The target was muconolactone Delta-isomerase.

Target sequence: MEFLVRTVNNLPPDTPPERREELRRAERARARELREAGILKRLWRVPGTTGTVGLYEAADATELHDALASLPMFPWMTITVEPLATHPQEREA

Starting antibody Fv, numbered sequentially along each chain: VH: QVQLVQSGAEVKKPGASVKVSCKASGYTFTRYDIHWVRQAPGQGLEWMGYIKPKSGKASYHQNFKDRVTMTRDTSISTAYMELSRLRSDDTAVYYCARSLFPASKYGGLAIWGQGTTVTVSS VL: DIVMSQSPSSLSASVGDRVTITCKSSQSFDESGGAWLKLAWYQQKPGKSPKLLIYWASFRASGVPDRFSGSGSGTDFTLTISSLQPEDFATYYCQQSFKPITFGQGTKLEIK

Predicted starting complex, target first:
């Protein structure tokens, strides 16, 4: 199944700069692992915002949740999920 | 329900080999790494290695790399650990365990098999 | 290998006590993110498989009671049980996941 996942990062603005950079580095490394595993398929920036949209592949909601929860910044993320079904026109291609 | 079910107890002689199976159910087998951990009687936990079920790639602790082989059969959602040239100090309970997070060893081992007792007696 | 040294090796306590178990690494493992991301705690009862209690040093695994908490970073980590219950008498292990995965030697928690 594919899922469209919107995230907003709510890391407190008073987070020490060294800790913020540590979290960003760890998040980037984990996202790379998810891409290499075929779980995170694409990632977009929402123009004019700090928001992020990701296309995820998972067998079910539990597997998707485990992937999202594995992101170091997960405790500070606001997440919305849209499950996607295969459109009939894509089956005919 | 997510679970790992291991093969039964084994008694072996020194110099023999043992192959322990670990059958997964309730989740997508190829998404999460499978680790092997052993525990000798009265002792702590000793990590042996892991396998990535999708690729079949394994990574072994240096103490076992010459004697251990970790494999899987994705068609039956089963991982295997084979330890060769057994010695009496290989007597232990052998566990398989699944990572908490997909494709990551960080975050610990969330799901454990029941353990397989291997006794090596001369 | 990174050695994880637990303290104490054994501990006697009463129901209702506050218990603290420490785990110290022989070297820092902060590479590629903080060491806290690589630290977990397990509970094991006699004849049973280990059970994951804490991941990422301080996050409780599913179904783990609120009385269990973890903290620490760098080389020093703690597991705290705020009010010991009868079912908490067990052996506790810390684990680091950097390279290669290693467990602490264990802390046996006994009644009395």
């Amino acid at each position: 199944m594919e899922f469209l996942v919107r995230t907003v990062n709510n890391l407190p603005p008073d987070t020490p700069p060294e800790r913020r950079e540590e979290l960003r580095r760890a998040e980037r490394a984990r996202a790379r692992e998810l891409r290499e595993a075929g779980i995170l398929k694409r990632l977009w920036r929402v123009p004019g915002t700090t928001g992020t949209v990701g296309l995820y592949e998972a067998a079910d909601a539990t597997e998707l949740h485990d992937a999202l929860a594995s992101l170091p910044m997960f405790p500070w993320m606001t997440i919305t999920v849209e499950p996607l079904a295969t459109h009939p026109q894509e089956r005919e291609a | 329900q997510v679970q790992l079910v291991q093969s039964g107890a084994e008694v072996k002689k020194p110099g023999a080999s043992v192959k322990v199976s670990c059958k997964a159910s309730g989740y997508t087998f190829t998404r999460y790494d499978i680790h092997w951990v052993r525990q000798a009687p009265g002792q702590g936990l000793e990590w042996m290695g892991y396998i990535k079920p999708k690729s079949g790639k394994a990574s072994y602790h240096q103490n076992f790399k010459d004697r251990v082989t970790m494999t899987r059969d994705t068609s039956i959602s089963t991982a295997y650990m084979e330890l060769s040239r057994l010695r009496s100090d290989d007597t232990a309970v052998y566990y398989c365990a699944r990572s908490l997070f997909p494709a990551s060893k960080y975050g610990g081992l969330a799901i454990w098999g029941q353990g397989t007792t291997v006794t090596v007696s001369s | 290998d990174i050695v994880m040294s637990q303290s104490p090796s054994s501990l006697s306590a009463s129901v209702g006590d506050r218990v603290t178990i420490t785990c110290k690494s022989s070297q820092s493992f902060d590479e590629s993110g903080g060491a806290w991301l690589k630290l977990a705690w397990y509970q094991q009862k006699p004849g049973k498989s280990p059970k994951l209690l804490i991941y990422w040093a301080s996050f409780r695994a599913s179904g783990v009671p609120d009385r269990f908490s973890g903290s620490g970073s760098g080389t020093d980590f703690t597991l705290t049980i705020s009010s010991l219950q009868p079912e908490d008498f067990a052996t506790y292990y810390c684990q680091q996941s950097f390279k290669p995965i290693t467990f602490g030697q264990g802390t046996k928690l006994e009644i009395k």

All structures were generated by modelling, and the effects on binding were predicted from them rather than measured.

The first step combined heavy-chain P102Y with light-chain G34N. The proline lay against target I39, D66 and A67 and hydrogen-bonded to target R30 through its backbone, while the glycine's backbone bonded to target E22. Predicted affinity fell, so the starting design remained the current lead. The variant could not be placed reliably. Tyrosine may have been too bulky for the proline's site, but neither substitution was isolated.

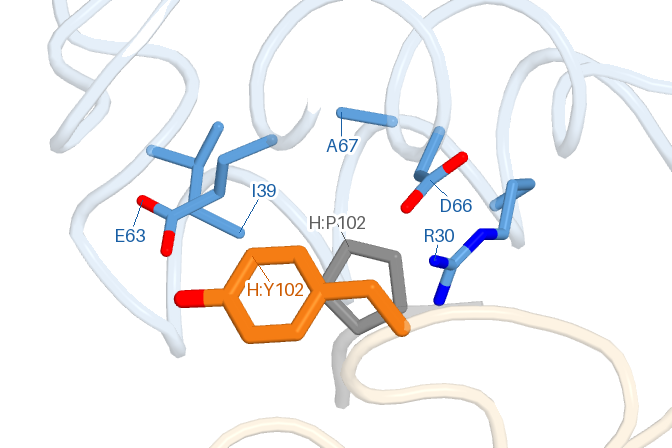
Heavy-chain P102Y, with the old side chain gray, the new one orange and target R30, I39, E63, D66 and A67 blue. Here and below, any dashes link polar atoms that lie close in one sampled model; only those that persist from model to model count as bonds in the text.

Light-chain L37W came next, enlarging a CDR-L1 leucine that rested on target P72. It was predicted to be deleterious. No dependable binding arrangement emerged, so it is only a guess that the rigid indole needed more room than the site offered.

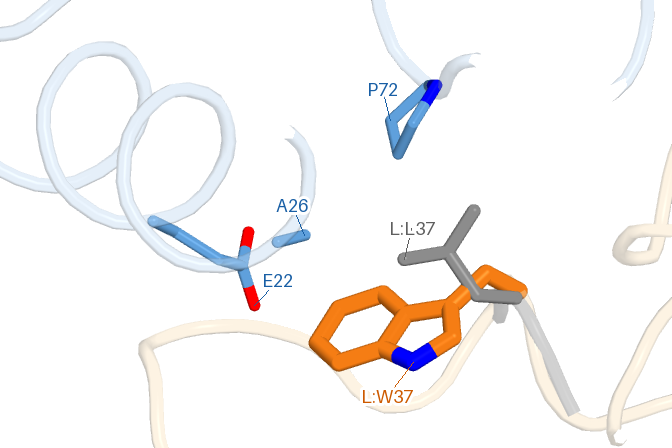
Light-chain L37W, overlaid on the earlier design's pose, with target E22, A26 and P72.

The third step repeated light-chain L37W beside target P72 and added heavy-chain A103D, at an alanine whose backbone bonded to target R30. Predicted affinity was far lower than the current lead's, and the pose was uncertain. The loss exceeded that with tryptophan alone, suggesting a further cost from aspartate, perhaps through burying its charge or bringing it near target E33.

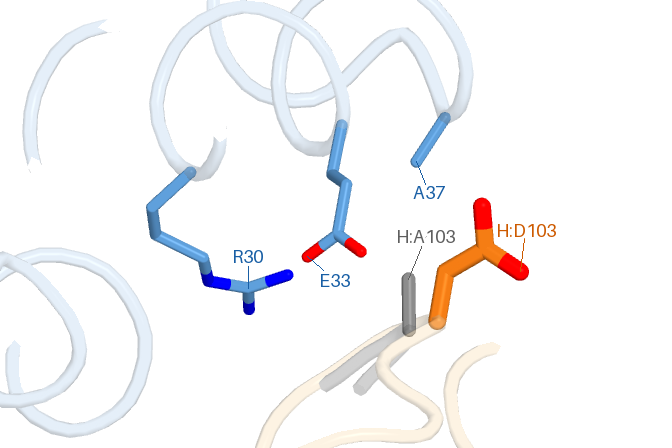
Heavy-chain A103D with target R30, E33 and A37.

Heavy-chain P102K returned to the CDR-H3 proline that touched target R30, I39, D66 and A67. Predicted affinity fell sharply, and no convincing complex formed in the model. Lysine might have seemed a good partner for target D66, but both replacements tried here fit the idea that this site needed proline's compact ring and restrained backbone.

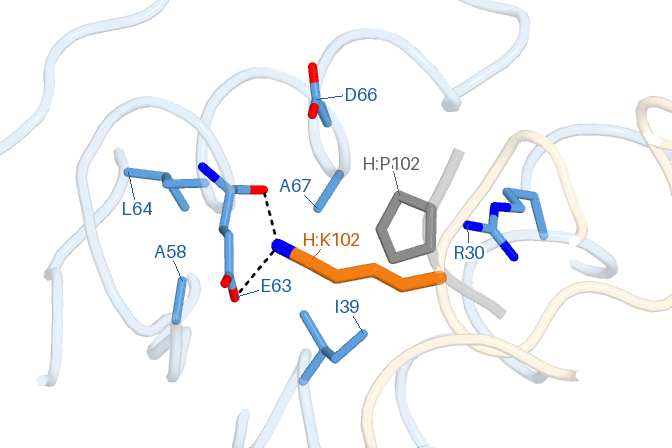
Heavy-chain P102K among target residues including R30, I39, E63, D66 and A67.

One position earlier, heavy-chain F101W enlarged a phenylalanine that lay across target A69 and S70. The substitution was predicted to be neutral and was not kept. Tryptophan preserved both contacts and also reached target D66, so there was apparently room for a larger ring but little reward for it.

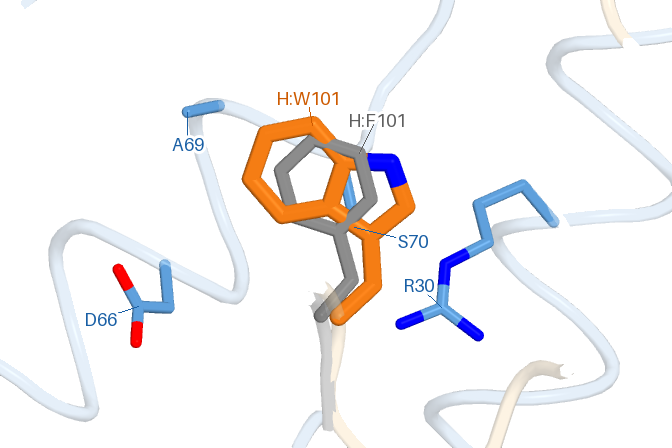
Heavy-chain F101W with target R30, D66, A69 and S70.

The sixth step paired heavy-chain F101I with light-chain G34L, replacing the ring on target A69 and S70 and the glycine bonded to target E22. The modelled interface improved, and this became the current lead.

Isoleucine now met target D66, and leucine lay against target L23. The pose also shifted. Heavy-chain R31 gained a salt bridge to target E57 and contact with target A58, while heavy-chain Y32 moved its hydrogen bond from target D66 to E63. That glutamate lost its bond to heavy-chain T28 and its packing with heavy-chain R31. The new hydrophobic contact between leucines may have helped, but the gain could not be assigned to either substitution.

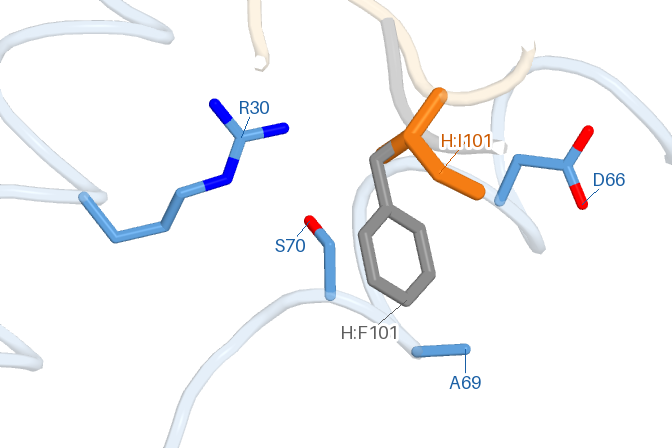
Heavy-chain F101I with target R30, D66, A69 and S70.

Heavy-chain I101L then exchanged the isoleucine on target D66 for its isomer. This was predicted to be strongly deleterious, and the variant had no trustworthy pose. Size alone was an unlikely cause, since phenylalanine and tryptophan had both been accommodated. Isoleucine branches closer to the backbone than leucine does, and the shifted interface may have depended on that shape.

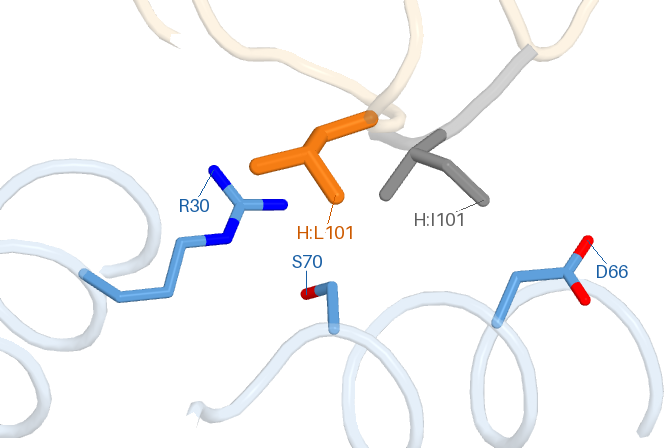
Heavy-chain I101L with target R30, D66 and S70.

Two light-chain substitutions followed, S32G and A61K. The serine hydrogen-bonded to target E22, whereas the alanine had no lasting contact. Predicted affinity was essentially unchanged, and neither was retained. Glycine bonded to the same glutamate through its backbone, which probably made the hydroxyl dispensable, and the lysine found no regular partner.

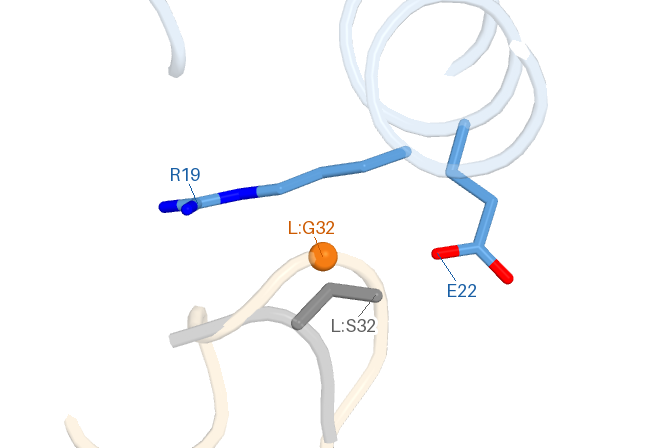
Light-chain S32G with target R19 and E22.

The ninth step introduced heavy-chain Y32N and K54R. The tyrosine both leaned on and hydrogen-bonded to target E63, and the lysine lay along target A37 and G38. The modelled interface deteriorated badly, leaving no reliable pose. Asparagine may have been too short to do the tyrosine's work, although the bulkier arginine could also have contributed.

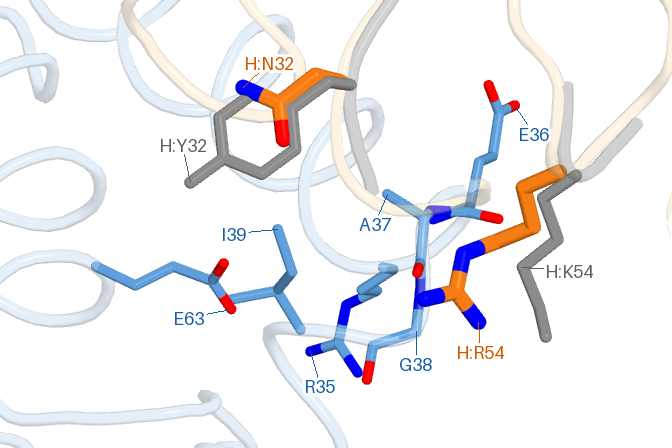
Heavy-chain Y32N and K54R, overlaid on the earlier design's pose, near target E36, A37, G38 and E63.

Heavy-chain I101W and A103L were tried together, changing the isoleucine on target D66 and the alanine whose backbone bonded to target R30. Predicted affinity was lower. Tryptophan settled on target A69 and S70, while leucine touched target A37 and no longer made the backbone bond. The pose shifted, and heavy-chain T28, R31 and Y32 reverted to their starting contacts. Either that reversal or the lost bond could explain the decline.

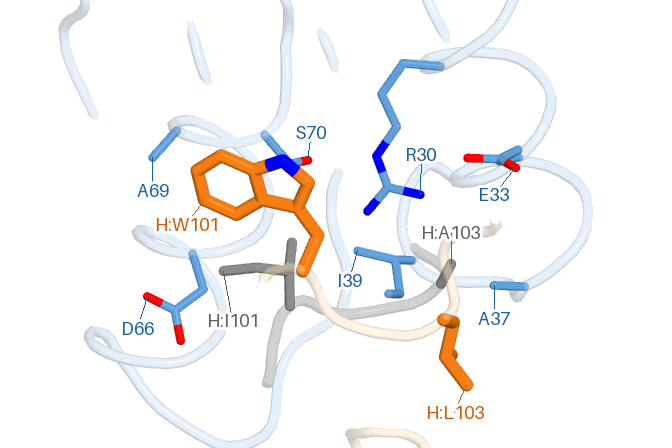
Heavy-chain I101W and A103L near target R30, A37, D66, A69 and S70.

The eleventh step combined heavy-chain R31H with light-chain G33F. The arginine formed salt bridges with target E57 and E63 and lay against target I39, E57 and A58, while the glycine had no consistent contact. Predicted affinity rose, and both substitutions entered the current lead.

Histidine gave up the salt bridges but packed against target I39 and E63, hydrogen-bonding to the latter. Phenylalanine reached target L23 and P72. Elsewhere, heavy-chain P102 gained contact with target A67 and heavy-chain A103 with target L34, while heavy-chain K54 left target G38. Added nonpolar burial plausibly outweighed the salt bridges, which are often worth little when exposed to water, though the two substitutions were never separated.

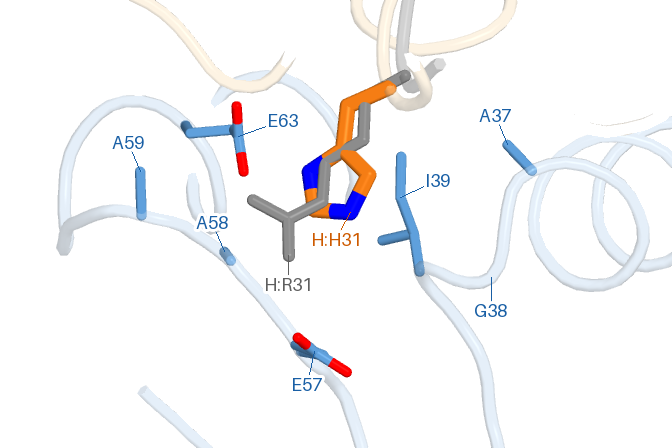
Heavy-chain R31H near target I39, E57, A58 and E63.

Light-chain L37R altered a leucine that by now had no persistent contact with the target. It was predicted to be beneficial and was carried forward. Arginine hydrogen-bonded to the backbone of target S70, near the end of a helix, where carbonyl groups often lack partners. A flexible donor probably suited this spot better than a bulky ring, although tryptophan had been tested only in the starting design.

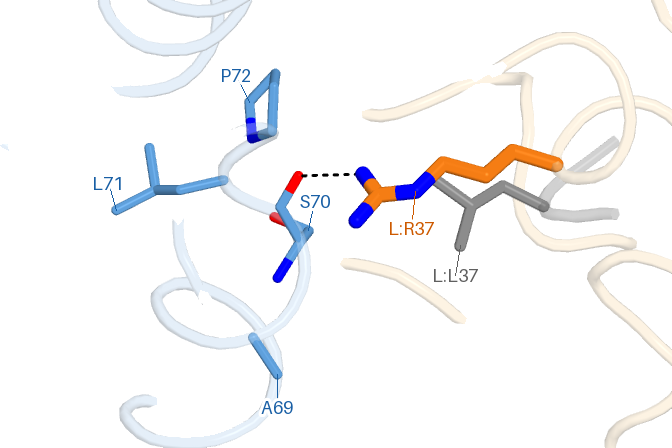
Light-chain L37R with target A69, S70, L71 and P72.

In CDR-H2, heavy-chain K52R replaced a lysine that only grazed target E36. Predicted affinity fell. Arginine nevertheless packed against that glutamate and formed a salt bridge with it, while light-chain F33 lost a contact with target R19. The local gain may have come at the expense of fit elsewhere in the interface.

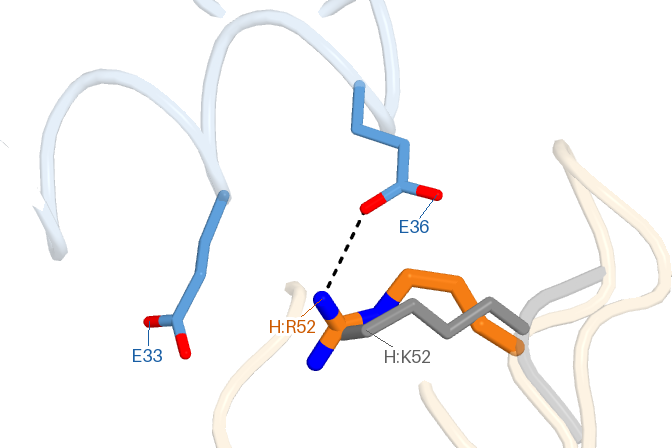
Heavy-chain K52R with target E33 and E36.

Heavy-chain K105R made the same exchange in CDR-H3, at a lysine with no stable target partner. Predicted affinity held level, and the current lead stood. Arginine did not engage the target either, which presumably explained the indifference.

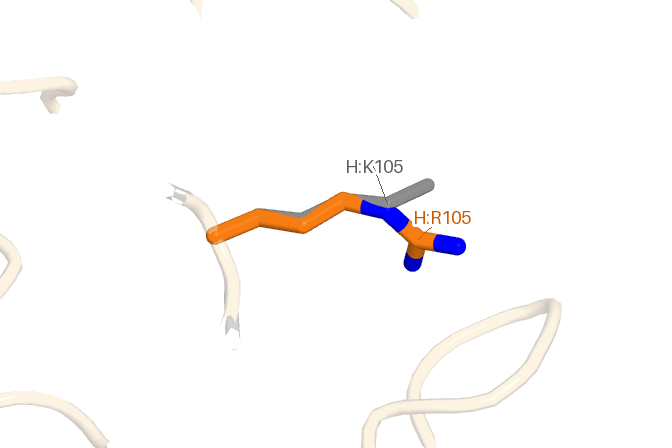
Heavy-chain K105R, with no target residue close enough to be drawn.

Light-chain F98L trimmed a CDR-L3 phenylalanine that made no sustained contact. This was predicted to be neutral and was not adopted. Leucine also stayed off the target. The hydrogen bond between light-chain S32 and target E22 disappeared, suggesting that it contributed little.

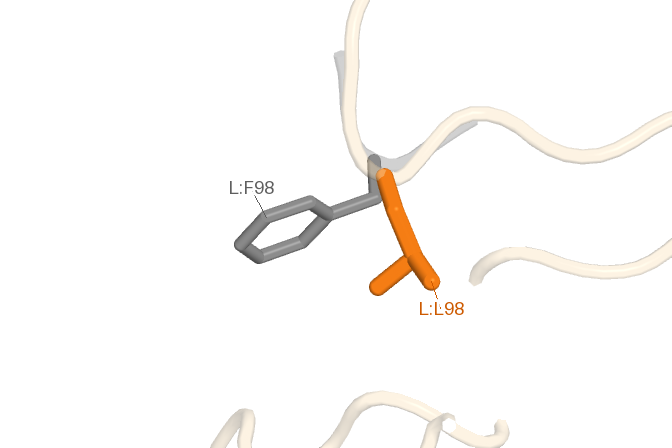
Light-chain F98L, with no target residue near enough to show.

The sixteenth step joined heavy-chain K105R, at the unengaged lysine, to light-chain E31Y, at a glutamate that just brushed target E22. The modelled interface neither improved nor deteriorated, so the pair was set aside. Arginine remained free and tyrosine was equally peripheral. Any repulsion between the two glutamates had probably been small.

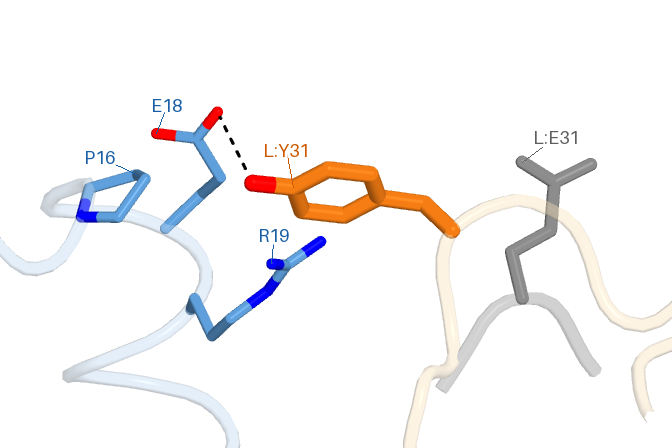
Light-chain E31Y with target P16, E18 and R19.

Heavy-chain K105R was then combined with heavy-chain K52L, changing both the free lysine and the one skimming target E36. Predicted affinity stayed about the same, and the current lead was kept. Leucine rested on target E36, and this time arginine packed against target E33 and formed salt bridges with target E33 and E36.

Contacts were also traded along CDR-L1: light-chain E31 and R37 gained packing with target E22 and P72 respectively, while light-chain S32 and L34 lost their contacts with those residues. These exchanges may have cancelled, with the new salt bridges barely repaying the cost of shedding water.

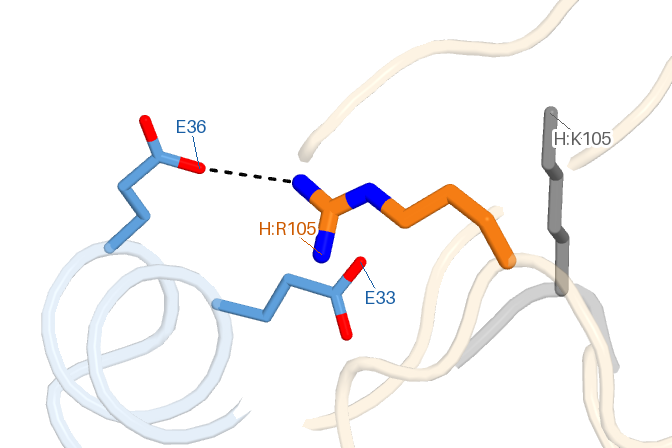
Heavy-chain K105R with target E33 and E36.

The eighteenth step paired heavy-chain K105R with light-chain W36N. Neither old residue contacted the target consistently, although the tryptophan had touched target L23 in the starting design. The pair was predicted to be neutral and was not taken up. Neither replacement engaged the target, and the large ring appeared dispensable by this stage.

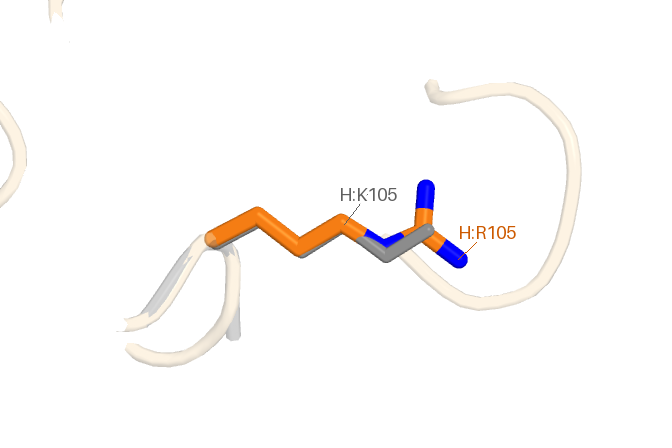
Heavy-chain K105R, with no target residue within drawing distance.

The best design overall was the lead established in the twelfth step, carrying heavy-chain R31H and F101I and light-chain G33F, G34L and L37R. Its predicted affinity was far higher than that of the starting design, and its interface was modelled with confidence.

Final sequence: VH: QVQLVQSGAEVKKPGASVKVSCKASGYTFTHYDIHWVRQAPGQGLEWMGYIKPKSGKASYHQNFKDRVTMTRDTSISTAYMELSRLRSDDTAVYYCARSLIPASKYGGLAIWGQGTTVTVSS VL: DIVMSQSPSSLSASVGDRVTITCKSSQSFDESFLAWRKLAWYQQKPGKSPKLLIYWASFRASGVPDRFSGSGSGTDFTLTISSLQPEDFATYYCQQSFKPITFGQGTKLEIK

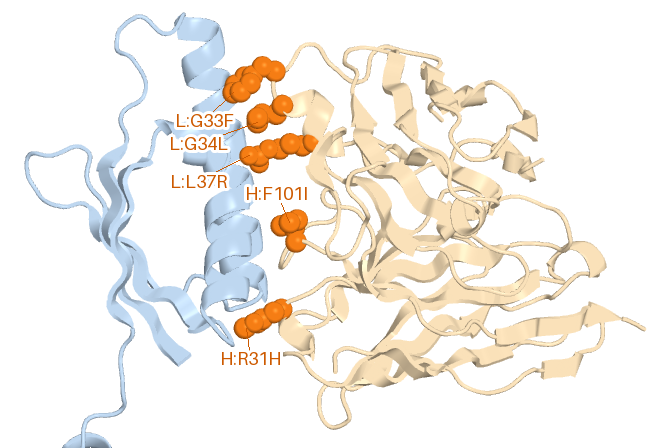
The whole final complex, with the target pale blue, the binder pale orange and the side chains that differ from the start as orange spheres.

Against this target, the predictions favored a compact CDR-H3 tip. Heavy-chain P102 and A103 offered backbone hydrogen bonds to target R30, with proline fitting against target D66 and A67 and alanine against target L34. Isoleucine was the preferred residue at heavy-chain 101 in the shifted pose, perhaps for loop shape, since it was not among the final contacts. Nearby, polar rings at heavy-chain H31 and Y32 both packed against and hydrogen-bonded to target E63, and the long side chain of heavy-chain K54 lay along target E36 and A37.

In the light chain, the predictions favored hydrophobic cover with a well-placed donor beside it. Light-chain F33 met target R19, L23 and W76, light-chain L34 covered target P72, and light-chain W56 rested on target S70, whose backbone accepted a hydrogen bond from light-chain R37. The bond from light-chain S32 to target E22 seemed optional.

The predictions argued against bulky or charged residues at heavy-chain 102 and 103, leucine at heavy-chain 101, arginine at heavy-chain 52, the heavy-chain Y32N and K54R pair, and tryptophan at light-chain 37, though several of these were tested only in combination. Extra salt bridges to target E33 and E36 brought no predicted gain, so close fit and backbone hydrogen bonding appeared to matter more than added charge pairing.